# Computed mutants of a 68-residue minibinder against ribosomal protein L11 methyltransferase

The target is ribosomal protein L11 methyltransferase from Hyphomicrobiales.

Target sequence: MQLTDRRKFILEQTRIHPVPHAPSISLHLADEDVDLWHMGEDELEALGLPSPFWAFAWAGGQALARYILDNPEVVAGKHILDFASGSGLVAIAAIKAGARSAVAADIDPFAADAALINATLNSVTIKSTTEDLLNKPPSQYDLICCGDVFYDPDMTKRVLNWLHSSDRSKPTHILVGDPQRSYFPASQLTHLQTYEIPVQRELEDNETKKTSVFTFLPQ

Starting binder sequence: MRELIRRLERRVGREFDDMWRFAIVFFIRNIDDDEEALDILEDLIRDEISDPYELFEEVRRILRERRR

Co-folded model of the target and the binder:
């Protein structure tokens, strides 16, 4: 089967849900009642899907979205990058809070398409890209948002190097959302806010997970 | 499913965030024997697997091999 119609797949294999910690935003998400959540390996292989991680609202992205919606001055009138965007949740939150523009960047083409579909669902316009932005200085944006990116040691190193490459004459501000992922670089970030993010039912207990928003200011 | 995840956490000595739990749940659902699934996951996580995307890809590879 050819996956050239990623939009049709996304719409058919997800359901619309309000985001638990940012409920003014709805997304096309996998949940326990949709085929994507219950697909086995045979089905994923037949569809040629590399991974379905774009179909979930992870804790770091939820915390960032909530923080942005509660503190719109951090994005108002600004050009925003949602790095490793997945569903596009943070880019959508930024536009809803008054950003001048938002780009959802993710190397997974399913994520890029999902972000555009989700933006339309929420009556906002964003751009998406599958370009690997870590090869460029981040200075073309006023704010870079990184949700849930510190899950891998090599990714963490690349992201930190990239953030340190900012032009000091035109500093780019950074927001990070992270639920204490394995490689979170605590010593390099300043805490702003902590939220209790509801856990998805299938991954659950009926509890929440502490998820925090941080800033990274250039020295 | 919660109990199986908590058992795995105790066996490997760490808690799993939502991204890790997704890959773990995916594998357990695709293996008939829960105890076998936990044994395989423990070995993978102790040895070389450092992130949830890597775990997801590795468990998919194992499932493909088991189809014969």
């Amino acid at each position: 089967m050819q996956l050239t119609d990623r939009r049709k797949f996304i719409l058919e294999q997800t359901r619309i849900h309000p985001v638990p910690h940012a409920p003014s935003i709805s997304l096309h998400l996998a949940d326990e009642d949709v085929d994507l959540w219950h697909m086995g390996e045979d089905e994923l292989e037949a569809l040629g899907l590399p991974s379905p991680f774009w179909a979930f609202a992870w804790a770091g992205g939820q915390a960032l979205a909530r923080y942005i919606l509660d503190n719109p001055e951090v994005v108002a009138g600004k050009h925003i990058l949602d790095f490793a965007s997945g569903s596009g949740l943070v880019a959508i939150a930024a536009i809803k809070a008054g950003a001048r523009s938002a780009v959802a960047a993710d190397i997974d083409p399913f994520a890029a398409d999902a972000a555009l579909i989700n933006a339309t669902l929420n009556s906002v316009t964003i751009k998406s890209t599958t370009e690997d932005l870590l090869n460029k200085p981040p200075s073309q944006y006023d704010l870079i948002c990184c949700g849930d990116v510190f899950y891998d040691p090599d990714m963490t190193k690349r992201v930190l190097n990239w953030l340190h490459s900012s032009d000091r004459s035109k500093p780019t501000h950074i927001l990070v959302g992270d639920p204490q992922r394995s490689y979170f670089p605590a010593s390099q970030l300043t805490h702003l806010q902590t939220y209790e993010i509801p856990v998805q039912r299938e991954l659950e207990d009926n509890e929440t997970k502490k998820t925090s928003v941080f800033t990274f200011l250039p020295q | 499913m919660r109990e199986l995840i908590r058992r795995l956490e105790r066996r490997v000595g760490r808690e799993f965030d939502d991204m890790w739990r997704f890959a773990i749940v995916f594998f357990i659902r695709n293996i008939d024997d829960d105890e076998e699934a936990l044994d395989i996951l423990e070995d993978l996580i102790r040895d070389e697997i450092s992130d949830p995307y890597e775990l997801f890809e590795e468990v998919r590879r194992i499932l493909r091999e088991r189809r014969r």

All structures and binding outcomes described here are computed predictions; none has been measured in an experiment.

## 1. Phe16Leu

The starting design is the first running best. The substitution is Phe16Leu, in a binder loop just before helix 2. Phe16 only grazes the target's Lys209.

This mutant is predicted to be harmless, ranking about level with the running best, which stays as it was. Leu16 has no lasting contact with the target, while the neighbouring Asp17 now also lies against the target's Arg181. Phe16 has little contact to lose, which probably explains the small effect.

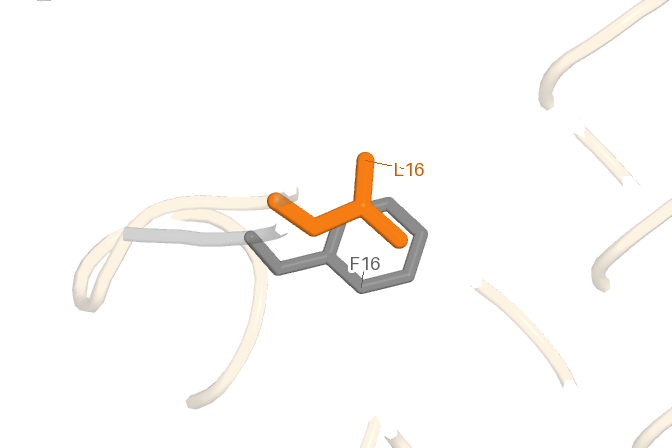
Close-up of Phe16Leu, with the old side chain in gray and the new one in orange; target residues are shown in blue when near, but none is close enough to be drawn here. The close-ups each come from a single predicted structure, whose polar contacts are dashed; the text goes by what most predictions agree on, which may be fewer bonds.

## 2. Arg2Ala

The substitution is Arg2Ala, near the start of binder helix 1. The Arg2 side chain hydrogen-bonds to the backbone of the target's Glu204 and lies against Glu204 and Asp205.

The prediction puts this mutant roughly level with the running best, so Arg2 is kept. Ala2 retains only a marginal contact with Asp205. The lost contacts would suggest a cost, but none shows; this arginine may contribute little at the edge of the interface.

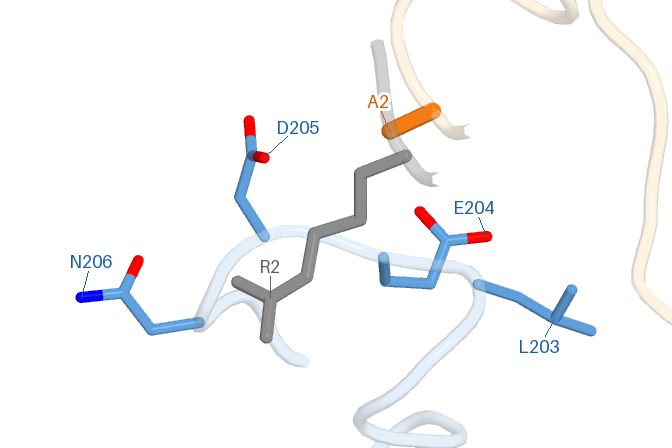
Close-up of Arg2Ala, with the target's Leu203, Glu204, Asp205 and Asn206.

## 3. Ser50Ala

The substitution is Ser50Ala, in the loop before binder helix 4. Ser50 rests against the target's Pro153, and its backbone hydrogen-bonds to Tyr183.

Swapping serine for alanine is predicted to be harmless, and the running best does not change. Ala50 keeps both contacts. That makes sense, because the hydrogen bond comes from the binder's backbone and does not need the serine hydroxyl.

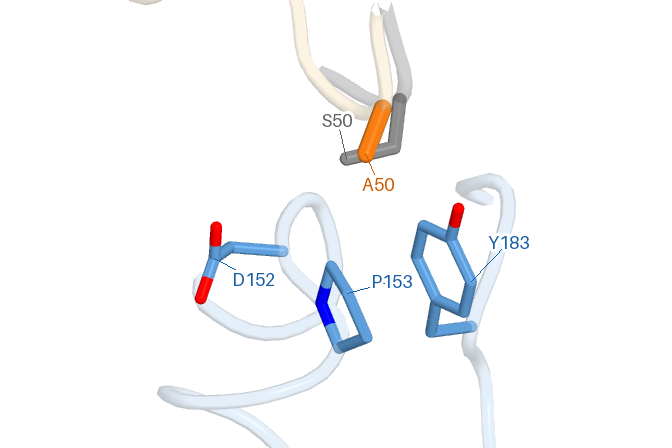
Close-up of Ser50Ala, with the target's Asp152, Pro153 and Tyr183.

## 4. Met19Tyr

The substitution is Met19Tyr, in binder helix 2. Met19 sits among the target's Phe53, Trp58, Tyr151 and Arg181.

The mutant is predicted to bind more weakly than the running best, so Met19 stays. Tyr19 still reaches Trp58, Tyr151 and Arg181 but loses Phe53. Around it, Arg14 loses its hydrogen bond to Ser182, Phe22 loses Trp58, and Arg29 loses its bond to the backbone of Trp37; Arg21 gains a salt bridge with Asp205. A likely reason is that the bulkier, more rigid tyrosine fits this crowded pocket less well than flexible methionine.

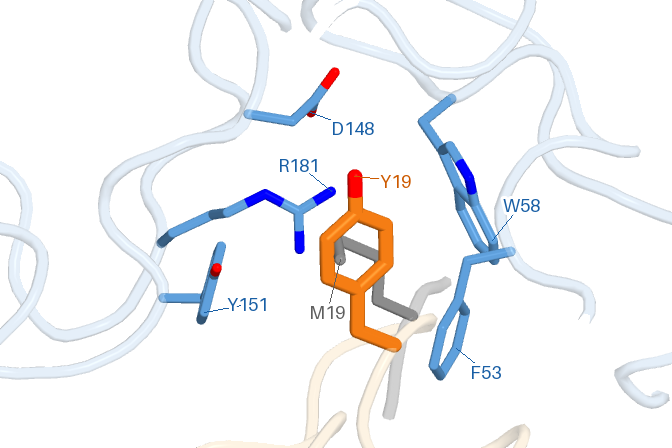
Close-up of Met19Tyr, with the target's Phe53, Trp58, Asp148, Tyr151 and Arg181.

## 5. Phe56Tyr

The substitution is Phe56Tyr, in binder helix 4. Phe56 lies against the target's Pro52 and Phe53.

This one comes out about even in the prediction, and Phe56 is retained. Tyr56 touches Ser51 and Pro52 instead, and Tyr53 also gains contact with Ser51. Some contacts made by Phe26, Arg29 and Arg60 disappear. Tyrosine keeps the aromatic ring, which may be why the change is tolerated.

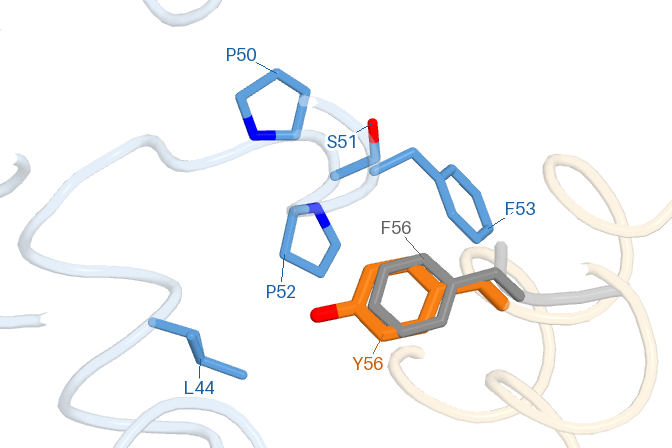
Close-up of Phe56Tyr, with the target's Leu44, Pro50, Ser51, Pro52 and Phe53.

## 6. Arg14Lys

The substitution is Arg14Lys, in the loop between binder helices 1 and 2. Arg14 hydrogen-bonds to the target's Ser182.

The mutant is predicted to be harmless, neither gaining nor losing noticeably on the running best, which carries on unchanged. Lys14 has no lasting contact with the target. The single hydrogen bond to Ser182 therefore seems to matter little here.

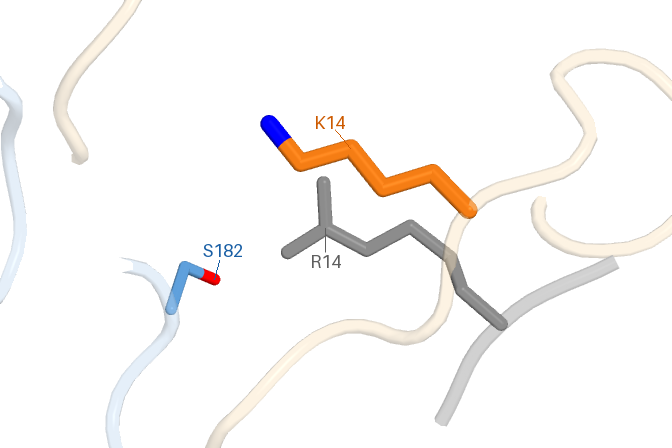
Close-up of Arg14Lys, with the target's Ser182.

## 7. Asp51Gly

The substitution is Asp51Gly, next to Ser50 at the start of binder helix 4. Asp51 lies against the target's Tyr151 and Asp152, and its negative charge is close to that of Asp152.

The substitution is predicted to be helpful, and the mutant becomes the running best. Gly51 makes only slight contact with Tyr151 and Asp152. Elsewhere, the backbone of Asp18 gains a hydrogen bond to Glu204, though its side chain now sits near that residue's matching charge, and Phe22 loses Trp58. Removing the repulsion between Asp51 and Asp152 is the likeliest reason for the gain.

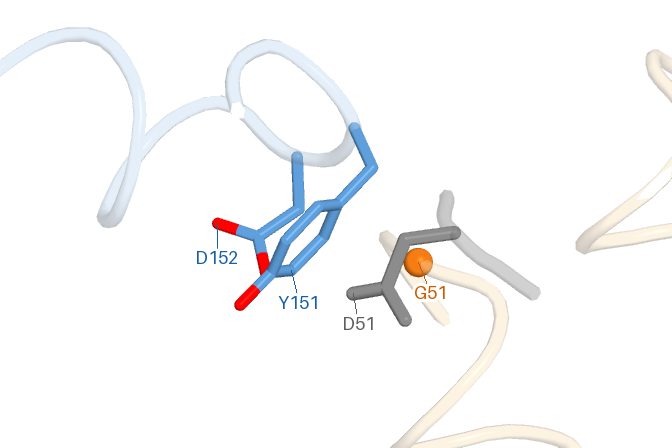
Close-up of Asp51Gly, with the target's Tyr151 and Asp152.

## 8. Asp17Leu

The substitution is Asp17Leu, in the loop leading into binder helix 2, on the background that now carries Gly51. Asp17 lies against the target's Arg181 and forms a salt bridge with it.

The mutant falls far behind in the prediction, and Asp17 stays. Leu17 makes only light contact with Arg181 and Lys209. Arg14 switches its hydrogen bond from Ser182 to Tyr183, Met19 loses Arg181, and Arg29 loses Trp37. Leucine has no charge to pair with Arg181, which probably accounts for much of the large drop.

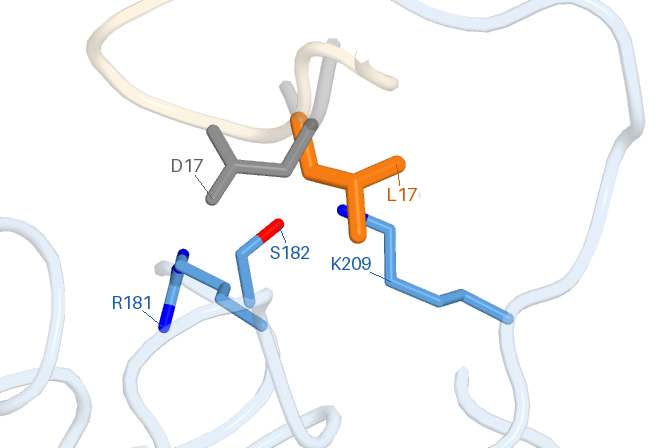
Close-up of Asp17Leu, with the target's Arg181, Ser182 and Lys209.

## 9. Arg2Lys

The substitution is Arg2Lys, back in binder helix 1. In the running best, Arg2 sits near the target's Arg201, which has the same positive charge.

This substitution is predicted to be harmless, and the running best is left alone. The Lys2 side chain hydrogen-bonds to the backbone of Arg201 and Glu204 and lies against Glu202. These extra contacts bring no visible benefit. With Arg2Ala also coming out level, position 2 looks permissive.

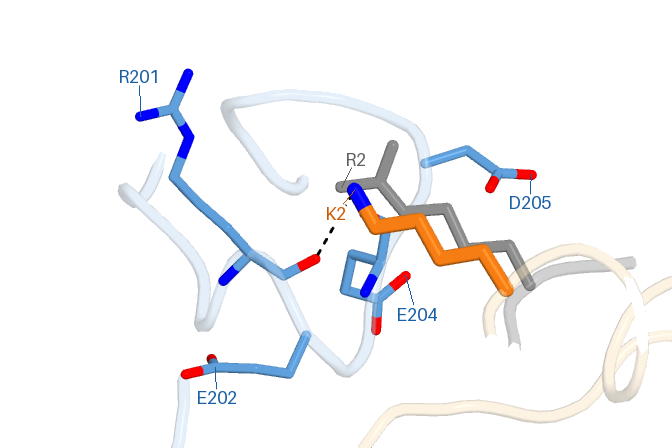
Close-up of Arg2Lys, with the target's Arg201, Glu202, Glu204 and Asp205.

## 10. Arg21Glu

The substitution is Arg21Glu, in binder helix 2. Arg21 lies against the target's Leu203, hydrogen-bonds through its side chain to that residue's backbone, and forms a salt bridge with Asp205.

The mutant comes out ahead in the prediction and becomes the running best, now carrying Gly51 and Glu21. Glu21 itself only skims Leu203 and Lys209. Around it, Arg2 gains a salt bridge with Glu207, Asp18 gains a side-chain hydrogen bond to the backbone of Ala59, and Phe22 regains Trp58; Arg6 loses its salt bridge with Asp205. A negative charge near Lys209 may help, but the direct contacts alone do not explain the gain.

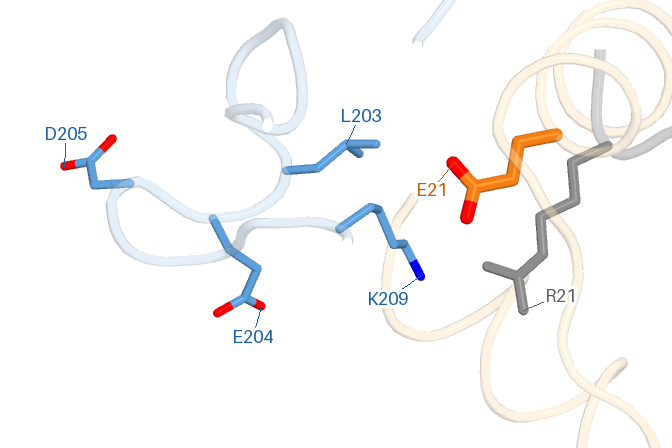
Close-up of Arg21Glu, with the target's Leu203, Glu204, Asp205 and Lys209.

## 11. Asp17Ser and Glu21Arg

Two substitutions come together: Asp17Ser and Glu21Arg, the second restoring the original residue. Asp17 pairs with the target's Arg181, while Glu21 lightly touches Leu203 and Lys209.

The double mutant is predicted to bind more weakly, so both Asp17 and Glu21 are kept. Ser17 makes only faint contact with Pro179 and Arg181. Arg21 lies against Leu203, with its positive charge near that of Lys209. Asp18 also loses its salt bridge with Arg181. Glu21Arg alone would recreate the previous, lower-ranked running best, so some loss is expected from it; how much Asp17Ser adds cannot be separated.

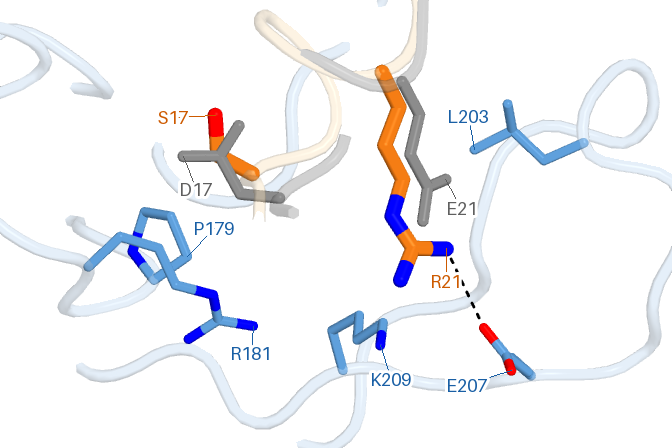
Close-up of Glu21Arg and Asp17Ser, with the target's Pro179, Arg181, Leu203, Glu207 and Lys209.

## 12. Val25Ile and Arg67Tyr

Again two substitutions arrive together: Val25Ile in binder helix 2 and Arg67Tyr near the end of helix 4. Val25 lies against the target's Trp37, and Arg67 forms a salt bridge with Asp42.

The pair is predicted to be helpful, and both changes enter the running best. Ile25 touches Leu203 as well as Trp37, whereas Tyr67 only just meets Leu44. Glu57 gains a hydrogen bond to Ser51, and Arg64 loses Glu41. The larger isoleucine plausibly fills more of the greasy surface, but no single mutant shows which substitution matters.

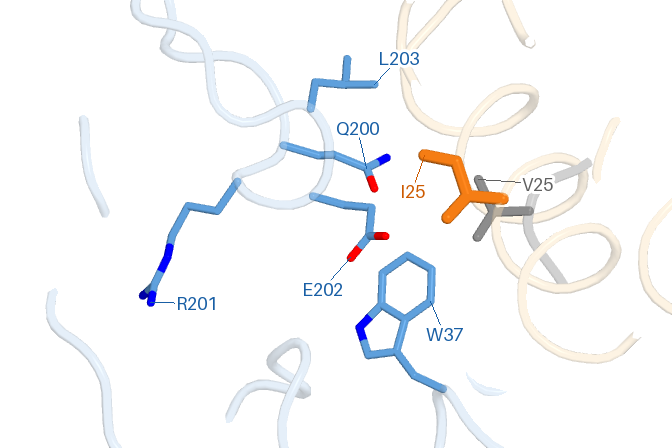
Close-up of Val25Ile, with the target's Trp37, Gln200, Arg201, Glu202 and Leu203.

## 13. Phe56Val

The substitution is Phe56Val, in binder helix 4. Phe56 now lies against the target's Ser51, Pro52 and Phe53.

The mutant comes out behind in the prediction, and Phe56 remains. Val56 reaches only Phe53. The hydrogen bonds from Glu57 to Ser51 and from the backbone of Asp18 to Gln200 also vanish. Valine is smaller and has no aromatic ring, so it probably covers this patch poorly, whereas Phe56Tyr keeps the ring and comes out level.

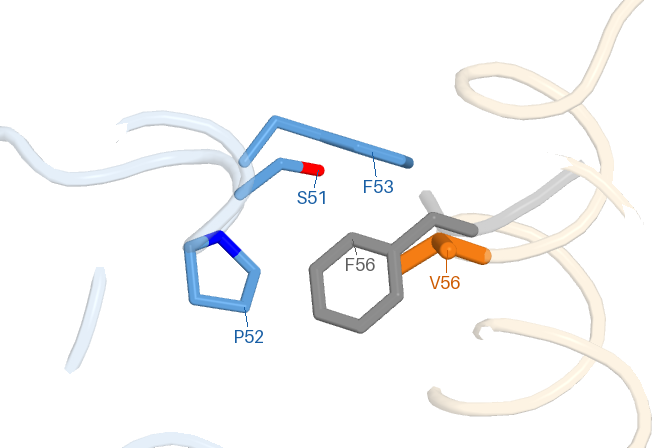
Close-up of Phe56Val, with the target's Ser51, Pro52 and Phe53.

## 14. Asp18Pro

The substitution is Asp18Pro, at the start of binder helix 2. Asp18 rests against the target's Trp58 and forms a salt bridge with Arg181. Its side chain hydrogen-bonds to the backbone of Ala59, and its own backbone bonds to Gln200.

The mutant is predicted to bind far more weakly, so Asp18 stays in place. Pro18 lies against Trp58, Pro179 and Lys209, but the salt bridge and both hydrogen bonds are gone. Asp17 loses its salt bridge with Arg181 too. Proline cannot replace the charge of aspartate, a likely part of this large loss.

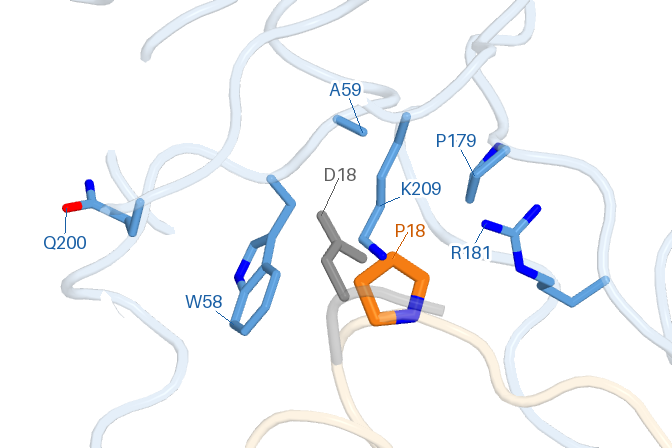
Close-up of Asp18Pro, with the target's Trp58, Ala59, Pro179, Arg181, Gln200 and Lys209.

## 15. Phe22Gln

The substitution is Phe22Gln, in the middle of the helix 2 contact surface. Phe22 is surrounded by the target's Trp37, Pro52, Phe53, Phe56 and Trp58.

This mutant is predicted to bind more weakly, and Phe22 is retained. Gln22 keeps Phe56 and Trp58 and gains a hydrogen bond to Gln200, but loses the other three neighbours. A polar side chain is probably a poor match for such an aromatic pocket, and one new hydrogen bond does not make up for it.

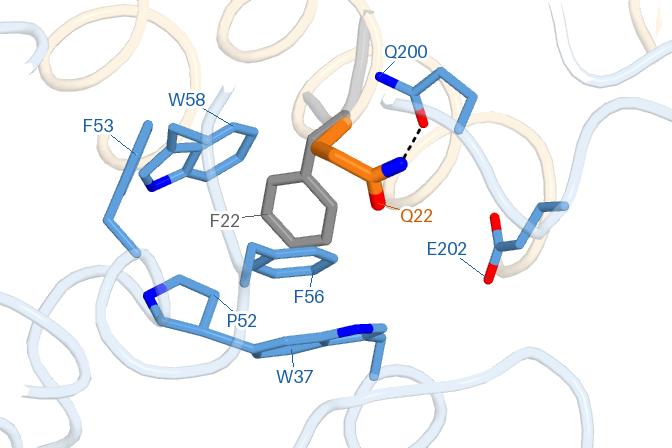
Close-up of Phe22Gln, with the target's Trp37, Pro52, Phe53, Phe56, Trp58, Gln200 and Glu202.

## 16. Tyr53Lys

The substitution is Tyr53Lys, in binder helix 4. Tyr53 lies against the target's Phe53 and Tyr151.

The prediction shows no clear change, and the running best keeps Tyr53. Lys53 still touches both residues, perhaps through the long carbon chain of lysine. A few contacts elsewhere, from Asp18, Ile25 and Asn30, are lost without a visible penalty.

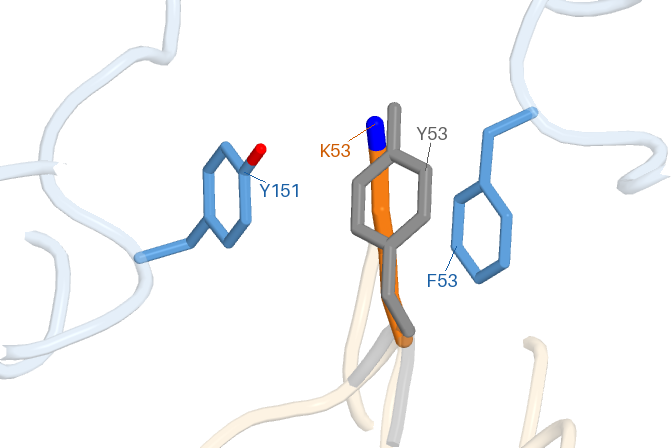
Close-up of Tyr53Lys, with the target's Phe53 and Tyr151.

## The overall best

The best design is the mutant from trial 12, carrying Asp51Gly, Arg21Glu, Val25Ile and Arg67Tyr. It is predicted to bind far more tightly than the starting design.

Final binder sequence: MRELIRRLERRVGREFDDMWEFAIIFFIRNIDDDEEALDILEDLIRDEISGPYELFEEVRRILRERYR

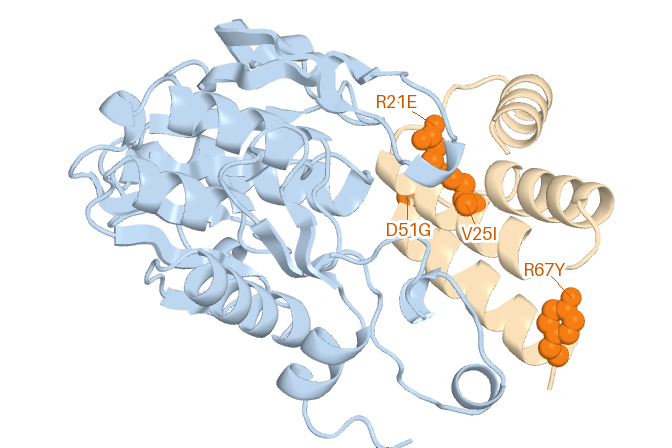
The whole final complex, with the target in pale blue, the binder in pale orange, and the side chains that differ from the start as orange spheres.

## What this target wants from a binder

The predictions favor an aromatic and greasy core flanked by well-placed charges. Phe22 should stay large and nonpolar among Trp37, Pro52, Phe53, Phe56 and Trp58. Position 56 wants an aromatic ring: tyrosine is tolerated, valine is not. Methionine suits position 19 better than tyrosine. Isoleucine at 25 is promising, though its benefit is not separated from that of Tyr67.

Near the target's Arg181, keep the negative charges of Asp17 and Asp18. Losing Asp17 to leucine, or Asp18 to proline, brings the largest predicted losses. Serine at 17 also appears in a weaker mutant, but alongside Glu21Arg.

Avoid a negative charge at position 51, beside the target's Asp152; glycine is favored there. At position 21, near Lys209, glutamate is favored over arginine, although the contacts only partly explain why.

Positions 2, 14, 16, 50 and 53 tolerate the substitutions tried, so they offer room for other design needs. Contact counts alone can mislead: Arg2Lys adds contacts without a predicted gain, while Asp51Gly gives some up and is still predicted to be helpful.